Design review of an antibody Fv against a Bacillota copper chaperone

The binder covered a patch of the copper chaperone where a loop rich in methionine and cysteine ran into a helix, flanked by histidine, lysine and tyrosine side chains. All structures and binding effects here, however plausible, were computed and never measured.

Target sequence: MVKTILKIEGMMCGMCESHINAAIRKHFDVKKVKSSHKKGQTVIVSYEKIDTRALKKVIDETGYTLKSVEQSEDE

Starting binder: VH: QVQLQESGPGLVKPSQTLSLTCSFSGFSTTIKAVTWGWIRQPSGKGLEWLAHILLDGDTYYNPSLKSRLTISKDTSKNQVSLKITSVTAADTAVYFCAHTVNVAPLRSYWGQGTLVTVSS VL: DIQMTQSTSSLSASVGDRVTITCRASQSIDKYLNWYQQKPGKAVKLLIYYASRLASGVPSRFSGSGSGTDYTLTISSLQQEDFATYFCQQDDDYHLTFGQGTKLEIK

The predicted pose of the binder on its target:
């Protein structure tokens, strides 16, 4: 299992979480995705690592700004 | 510039299905974090959110009305539609459509509203 | 759901007055609060988002403040065109909820 943490700028509402979650689910094979507009953060759980260039492209297309990506493998 | 115009039946009999259409133009194609929604206002009362639809087609409904509501979008016609089943007098209201850009700076554009009366 | 309350349903004022309209949420909404202006026969207009940020094209006499559950809209010097109904609306949740409105009337 891979945990990917995104820091995202531009989330100003509850609906913003839905936009990001939908964009991630549409473009990647993920087990879980949860976004918090209060934290400016999206947490993704997937079986395999997600290409960070692809993440940036998908987030940029929404109109939000991807600030950082941290990935870690669960044991 | 963003423009929205609601179109509705004016008068609907109880137990029938109310159908509303919103024609929209002037929206940005570069920002995809956008929603179209429906809000209603009974005479002399507050605003009640009904539904949202996202650019990709995902839908969100007011939980108290969810079983009666259907929102849909026809991108080729630049239209968003709302259906409300089994209407009663309580559904009499001015119905607004709105377009929101859900990225800072937040932008929200509303139509002028259309009155729908439910009466026998 | 998050309930929004505007305790004053109508308010009388004169041109030039400083006017304050209040809004309270049933739980903390962390400044995810918008203000709208509604005039009869016209499209509803966004004035303030994120509690205090002025929407594009809105005159600087409008301002917003607050945090947690308590929020205010202030008009620093009331103009003739400002007589309208004002609604607060939270967007901390996807289930949008509105205050019942405060009608600002000419005295």
């Amino acid at each position: 299992m891979v945990k990917t943490i995104l820091k995202i700028e531009g989330m100003m509402c509850g609906m913003c979480e839905s936009h990001i979650n939908a964009a991630i689910r549409k473009h990647f094979d993920v087990k879980k995705v949860k976004s918090s507009h209060k934290k400016g953060q999206t947490v993704i759980v997937s079986y395999e690592k997600i290409d960070t260039r692809a993440l940036k492209k998908v987030i940029d297309e929404t109109g939000y700004t991807l600030k950082s990506v941290e990935q870690s493998e669960d044991e | 510039q963003v423009q929205l115009q609601e179109s509705g039946p004016g008068l609907v009999k109880p137990s029938q299905t109310l159908s509303l259409t919103c024609s929209f133009s002037g929206f940005s194609t570069t920002i995809k974090a956008v929603t179209w929604g429906w809000i209603r206002q009974p005479s002399g009362k507050g605003l009640e959110w009904l539904a949202h639809i996202l650019l990709d087609g995902d839908t969100y409904y007011n939980p108290s009305l969810k079983s009666r509501l259907t929102i849909s979008k026809d991108t080729s016609k630049n239209q968003v539609s709302l259906k409300i089943t089994s209407v009663t007098a309580a559904d009499t209201a001015v119905y607004f459509c709105a377009h929101t850009v859900n990225v800072a700076p937040l932008r929200s554009y509303w139509g002028q509203g259309t009155l729908v009366t439910v009466s026998s | 759901d998050i309930q929004m309350t505007q305790s004053t349903s109508s308010l009388s004022a004169s041109v030039g007055d400083r006017v304050t309209i209040t809004c309270r949420a049933s739980q903390s909404i962390d400044k995810y609060l918008n203000w709208y202006q509604q005039k009869p026969g016209k499209a509803v207009k966004l004035l303030i988002y994120y509690a205090s940020r002025l929407a594009s094209g809105v005159p600087s006499r409008f301002s917003g403040s607050g945090s947690g559950t308590d929020y205010t809209l202030t008009i620093s010097s009331l103009q003739q065109e400002d007589f309208a109904t004002y609604f607060c609306q939270q967007d901390d949740d996807y289930h949008l909820t509105f205050g019942q409105g405060t009608k600002l009337e000419i005295k």

Numbering ran sequentially along each chain, without an antibody scheme. The starting binder was the first baseline, and mutations were carried forward only where stated.

What heavy-chain p.Ala33Val did was reduce predicted binding. Alanine had rested against target His19 and Tyr64 and shared a backbone hydrogen bond with target Thr62. The valine could not be placed reliably, so the contacts offered no explanation.

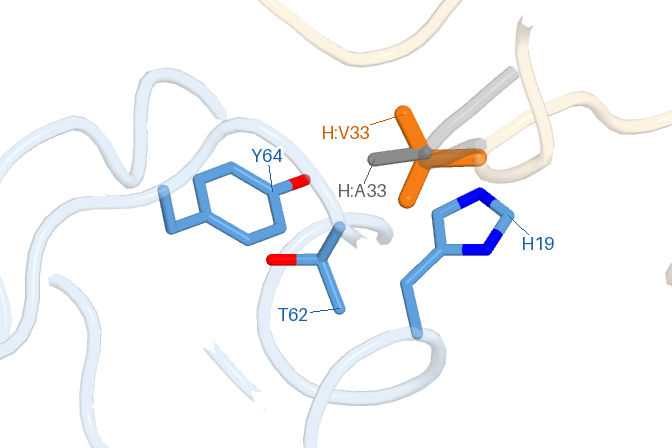
Heavy-chain p.Ala33Val near target His19, Thr62 and Tyr64, with the old side chain gray, the new one orange and target residues blue. Here and below, any dashes link polar atoms that lie close in one sampled model; the text goes by what most predictions agree on, which may be fewer bonds.

For light-chain p.Tyr32Trp with p.Tyr94Phe, the computed result was weaker binding. Tryptophan kept tyrosine's contacts with target Met12, His37 and Lys38, but the hydrogen bond to His37 no longer went to its backbone. Phenylalanine settled against target Met15, while heavy-chain Thr35 lost that residue and light-chain Asp30 stopped packing against target Lys38. Either mutation could have been responsible.

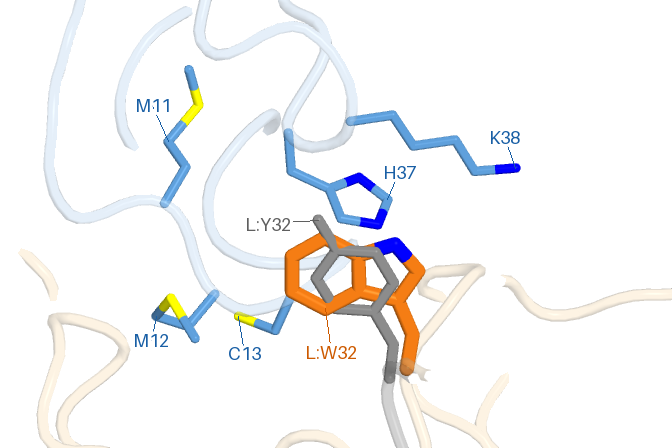
Light-chain p.Tyr32Trp near target Met12, His37 and Lys38.

Light-chain p.Asp91Asn with p.Tyr94Pro was flagged as probably binding tighter than the baseline. Asparagine preserved the contact with target Cys13 and the backbone hydrogen bond to Gly14. Proline lay against target Gly14 and Met15, which tyrosine had only grazed. Removing a charge or fitting a compact ring against the helix may have helped, and both mutations entered the baseline.

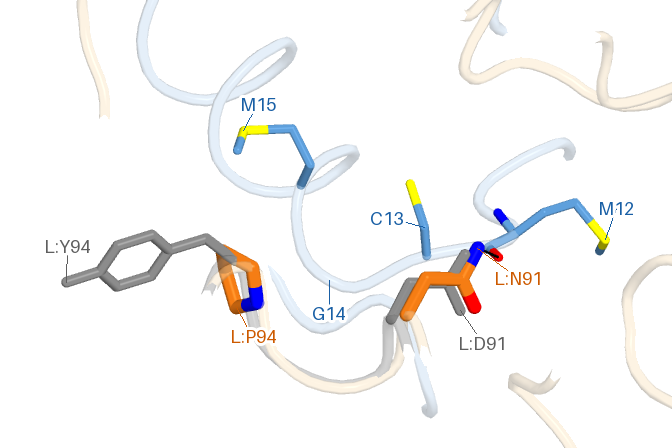
Light-chain p.Asp91Asn and p.Tyr94Pro near target Cys13, Gly14 and Met15.

After heavy-chain p.Ala104His and light-chain p.Asp92Asn, the binder was predicted to bind far more loosely. Histidine still met target Met12 but lacked alanine's backbone hydrogen bond to Gly10. Asparagine gave up aspartate's hydrogen bond to target His37 and its salt bridge to Lys38, which a neutral amide cannot make. These polar losses plausibly added up.

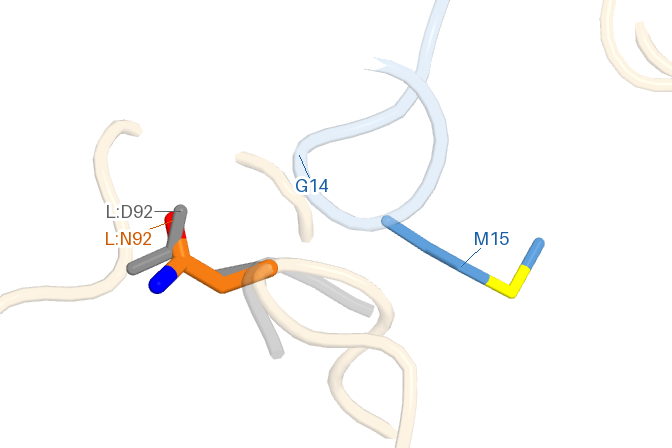
Light-chain p.Asp92Asn near target Gly14 and Met15, with the old binder laid onto the new pose.

The modelled verdict on heavy-chain p.Tyr60Phe was little change, and the baseline stood. The ring stayed against target Met15 and Ser18, while the hydrogen bond to Ser18 disappeared with the hydroxyl. That bond apparently added little, perhaps because water could replace it.

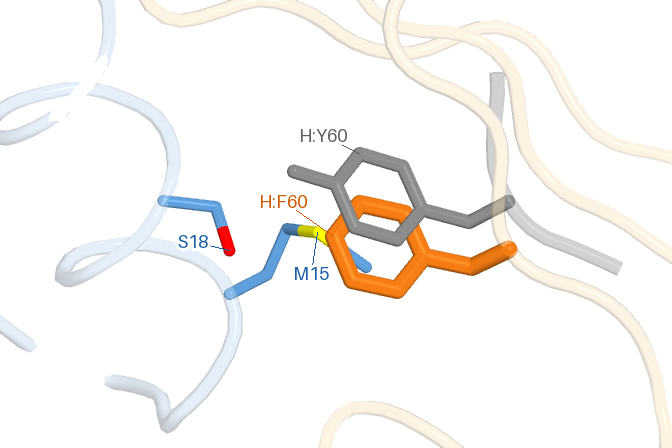
Heavy-chain p.Tyr60Phe near target Met15 and Ser18.

With heavy-chain p.Ala104Glu and light-chain p.Pro94Tyr, the binder was expected to associate less readily than the baseline. Glutamate only brushed target Gly10 and Met12, losing alanine's backbone bond and packing. The restored tyrosine gave up proline's close fit on target Gly14 and Met15. Both sites seemed to suit compact residues, though their effects were not separated.

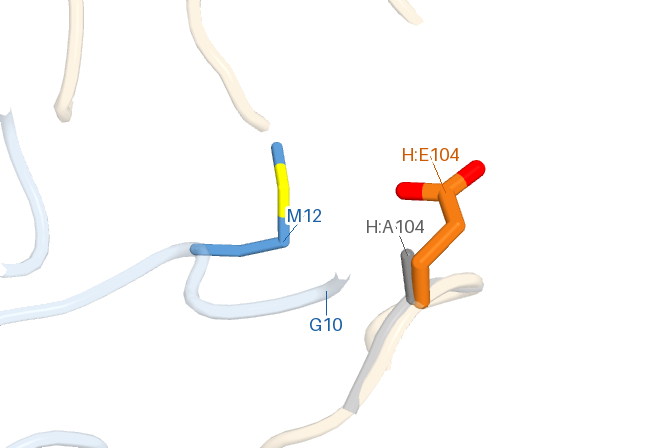
Heavy-chain p.Ala104Glu near target Gly10 and Met12.

What light-chain p.Tyr32Trp and p.Tyr50Asn did together was sharply reduce predicted binding. Tryptophan lost target Cys13 and again bonded to His37 away from its backbone. Asparagine scarcely reached target Met12, probably depriving that methionine of a useful aromatic partner. Heavy-chain Ala104 also lost its bond to target Gly10.

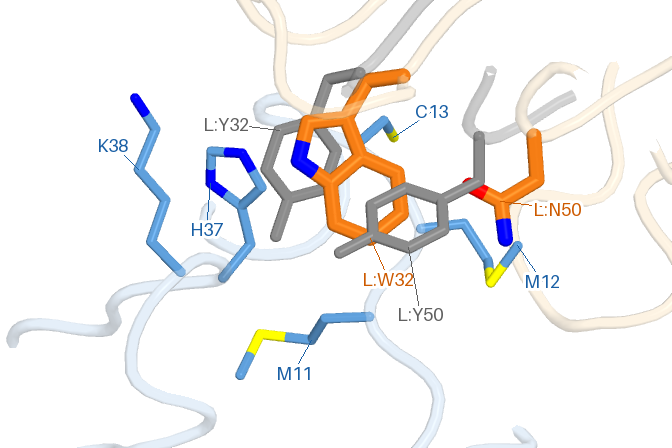
Light-chain p.Tyr32Trp and p.Tyr50Asn near target Met12, Cys13 and His37.

For heavy-chain p.Ala33Val with p.Tyr60Phe, the computed result was tighter binding, and both joined the baseline. Valine kept target His19 and Tyr64 and traded the backbone bond to Thr62 for packing against it. Phenylalanine again dropped the bond to target Ser18, and heavy-chain polar links to target Glu61 and Gly10 also went. Since phenylalanine alone had been neutral, valine's extra nonpolar surface probably contributed. Yet valine had hurt the starting binder, so any benefit seemed to depend on the phenylalanine or the earlier light-chain changes.

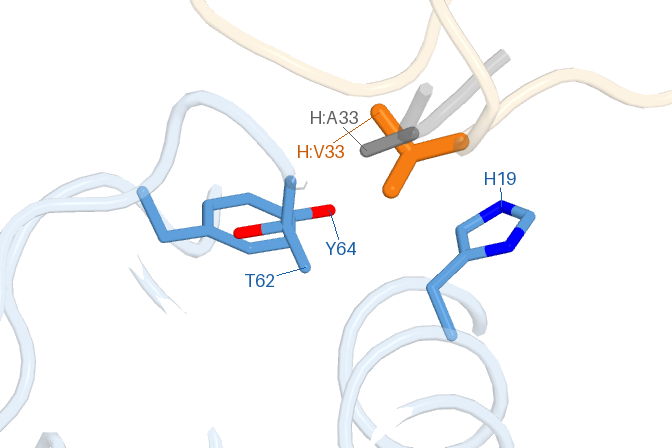
Heavy-chain p.Ala33Val near target His19, Thr62 and Tyr64.

Light-chain p.Ser28Tyr with p.Asn91Met was flagged in the predictions as far looser than the baseline. Position 28 remained at the fringe of target Lys38, and methionine kept asparagine's contacts with target Cys13 and Gly14. The cost may have been indirect: light-chain Asp30 lost its salt bridge to target Lys38, and heavy-chain Asn102 its packing against target His19.

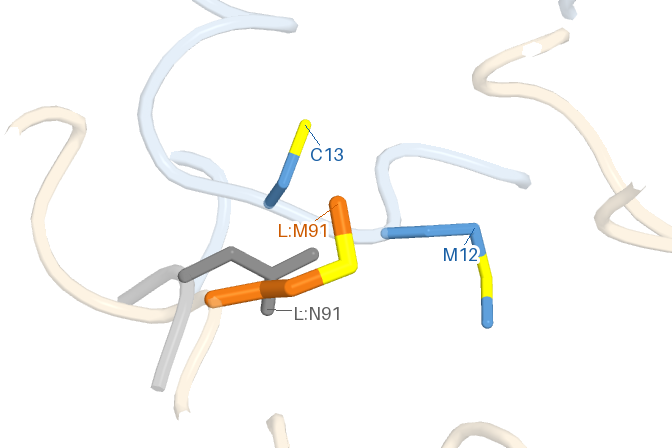
Light-chain p.Asn91Met near target Met12 and Cys13.

After heavy-chain p.Leu55Glu, the binder was predicted to bind tighter, and this design became the baseline. Neither side chain made steady contact with the target, and light-chain Pro94 slipped off target Gly14. The contacts did not explain the gain, although longer-range electrostatics was one possibility.

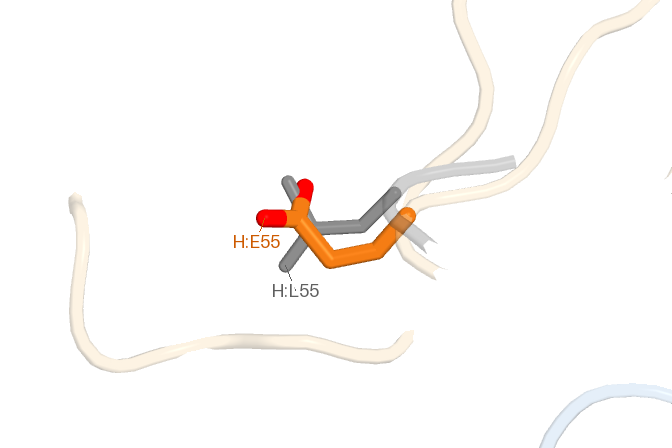
Heavy-chain p.Leu55Glu, with no target residue close enough to draw.

The modelled verdict on heavy-chain p.Val33Ala with p.Asn102His was strongly detrimental. Alanine regained its backbone bond to target Thr62 in place of valine's packing. In CDR-H3, histidine touched target Cys13, Met15 and His19 but lacked asparagine's hydrogen bonds to His19 and Tyr64. Added packing apparently could not offset the combined losses.

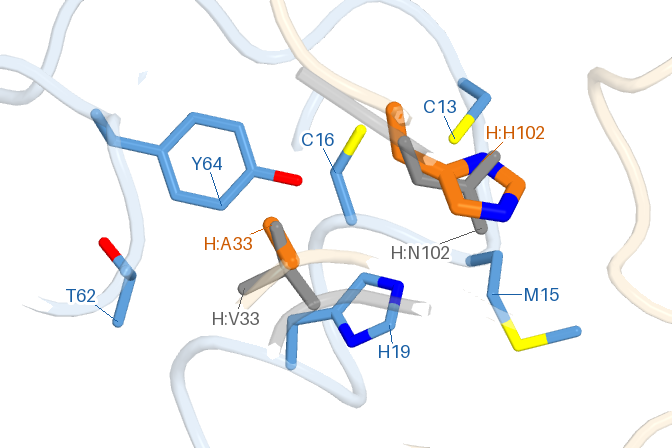
Heavy-chain p.Asn102His and p.Val33Ala near target Cys13, His19, Thr62 and Tyr64.

With heavy-chain p.Val33Trp, the binder was expected to associate far less readily. Valine had fitted against target His19, Thr62 and Tyr64, whereas tryptophan had no dependable placement. The indole may have been too large for that space.

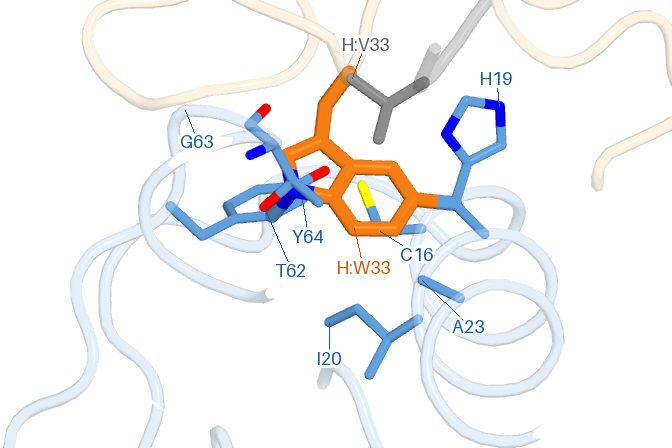
Heavy-chain p.Val33Trp near target His19, Ile20, Thr62 and Tyr64.

What heavy-chain p.Leu106Ala and light-chain p.Tyr32Trp did was greatly weaken predicted binding. Alanine lost leucine's marginal contact with target Met12. Tryptophan exchanged target Cys13 for Lys38 and again missed the His37 backbone. Heavy-chain Val33 also left target His19 and Thr62, suggesting a shift across the interface.

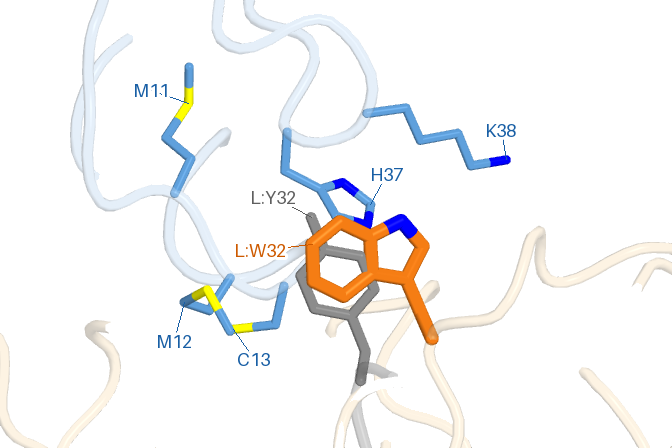
Light-chain p.Tyr32Trp near target Met12, Cys13, His37 and Lys38.

For light-chain p.Tyr32Phe with p.Asp92Ser, the computed result was much weaker binding. Phenylalanine preserved the ring contacts but had no hydroxyl for the backbone of target His37. Serine made a backbone hydrogen bond with that histidine but could not replace aspartate's salt bridge to target Lys38. Either loss might have dominated.

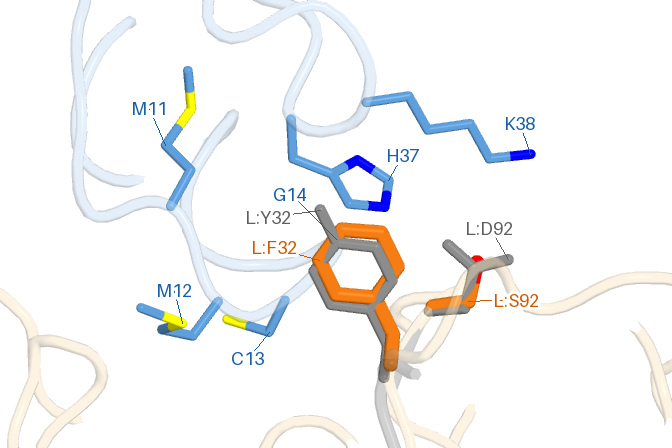
Light-chain p.Tyr32Phe and p.Asp92Ser near target Met12, His37 and Lys38.

Heavy-chain p.Val33Gln with light-chain p.Tyr32Glu was flagged in the predictions as looser than the baseline. Both residues kept their predecessors' packing partners, although glutamate's bond to target His37 no longer reached the backbone, and light-chain Asp30 lost its packing against target Lys38. Flexible polar side chains probably covered these surfaces less well than valine and a ring.

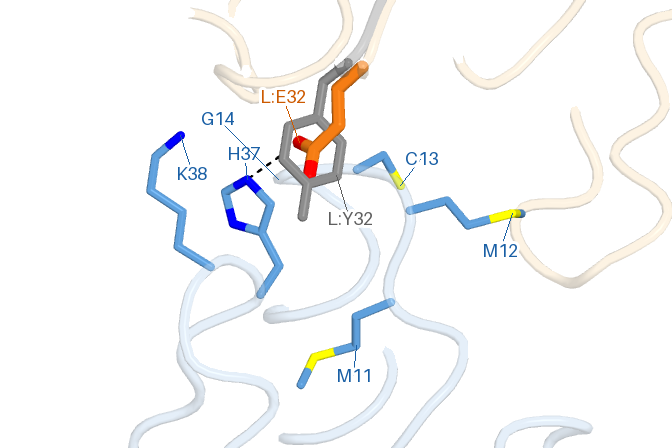
Light-chain p.Tyr32Glu near target Met12, Cys13, His37 and Lys38.

After heavy-chain p.Asn102Thr and light-chain p.Tyr32Gln, the binder was predicted to bind far more loosely. Threonine retained hydrogen bonds to target His19 and Tyr64 but no longer packed against Cys13 or His19. Glutamine also lost target Cys13, along with the bond to the His37 backbone. Hydrogen bonding without a close fit seemed insufficient here.

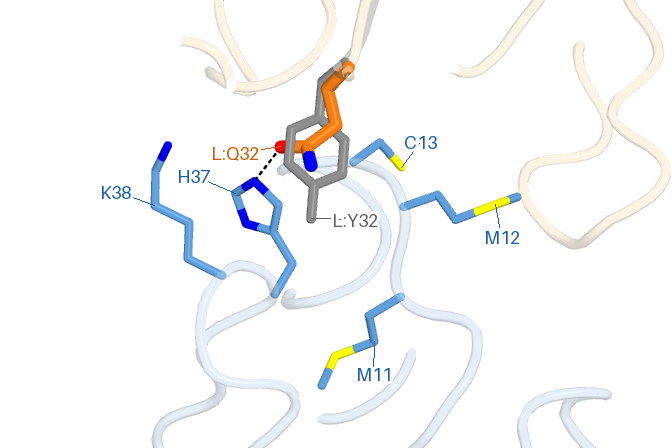
Light-chain p.Tyr32Gln near target Met12, Cys13 and His37.

The best design combined heavy-chain p.Ala33Val, p.Leu55Glu and p.Tyr60Phe with light-chain p.Asp91Asn and p.Tyr94Pro. It was predicted to bind far better than the starting binder, with a confidently modelled interface.

Final binder: VH: QVQLQESGPGLVKPSQTLSLTCSFSGFSTTIKVVTWGWIRQPSGKGLEWLAHILEDGDTFYNPSLKSRLTISKDTSKNQVSLKITSVTAADTAVYFCAHTVNVAPLRSYWGQGTLVTVSS VL: DIQMTQSTSSLSASVGDRVTITCRASQSIDKYLNWYQQKPGKAVKLLIYYASRLASGVPSRFSGSGSGTDYTLTISSLQQEDFATYFCQQNDDPHLTFGQGTKLEIK

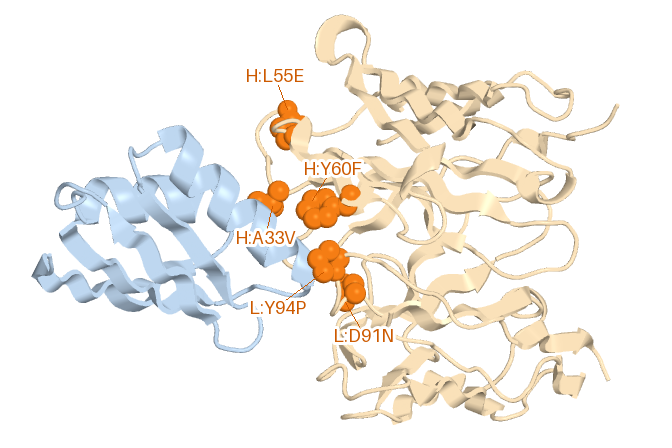
The final complex, with the target pale blue, the binder pale orange and side chains that differ from the start as orange spheres.

On the light chain, the predictions favored Tyr32, with its ring against target Met12 and Cys13 and a hydrogen bond to the His37 backbone. Every design that replaced it fared worse, though each carried a second mutation. They also favored acidic Asp30 and Asp92 around target Lys38, aromatic Tyr50 on target Met12, and the pairing of neutral Asn91 with compact Pro94 along target Cys13 to Met15.

On the heavy chain, they favored Asn102 both packing against and bonding to target His19, and a small nonpolar residue at position 33 beside target Tyr64, with valine preferred only in the later context. Position 60 offered a ring to target Met15 and could spare its hydroxyl, while glutamate beat leucine at position 55 without steady contact. The predictions argued against tryptophan at heavy-chain 33 and, on evidence from paired mutations only, against enlarging heavy-chain Ala104, replacing heavy-chain Asn102 or removing the charge of light-chain Asp92.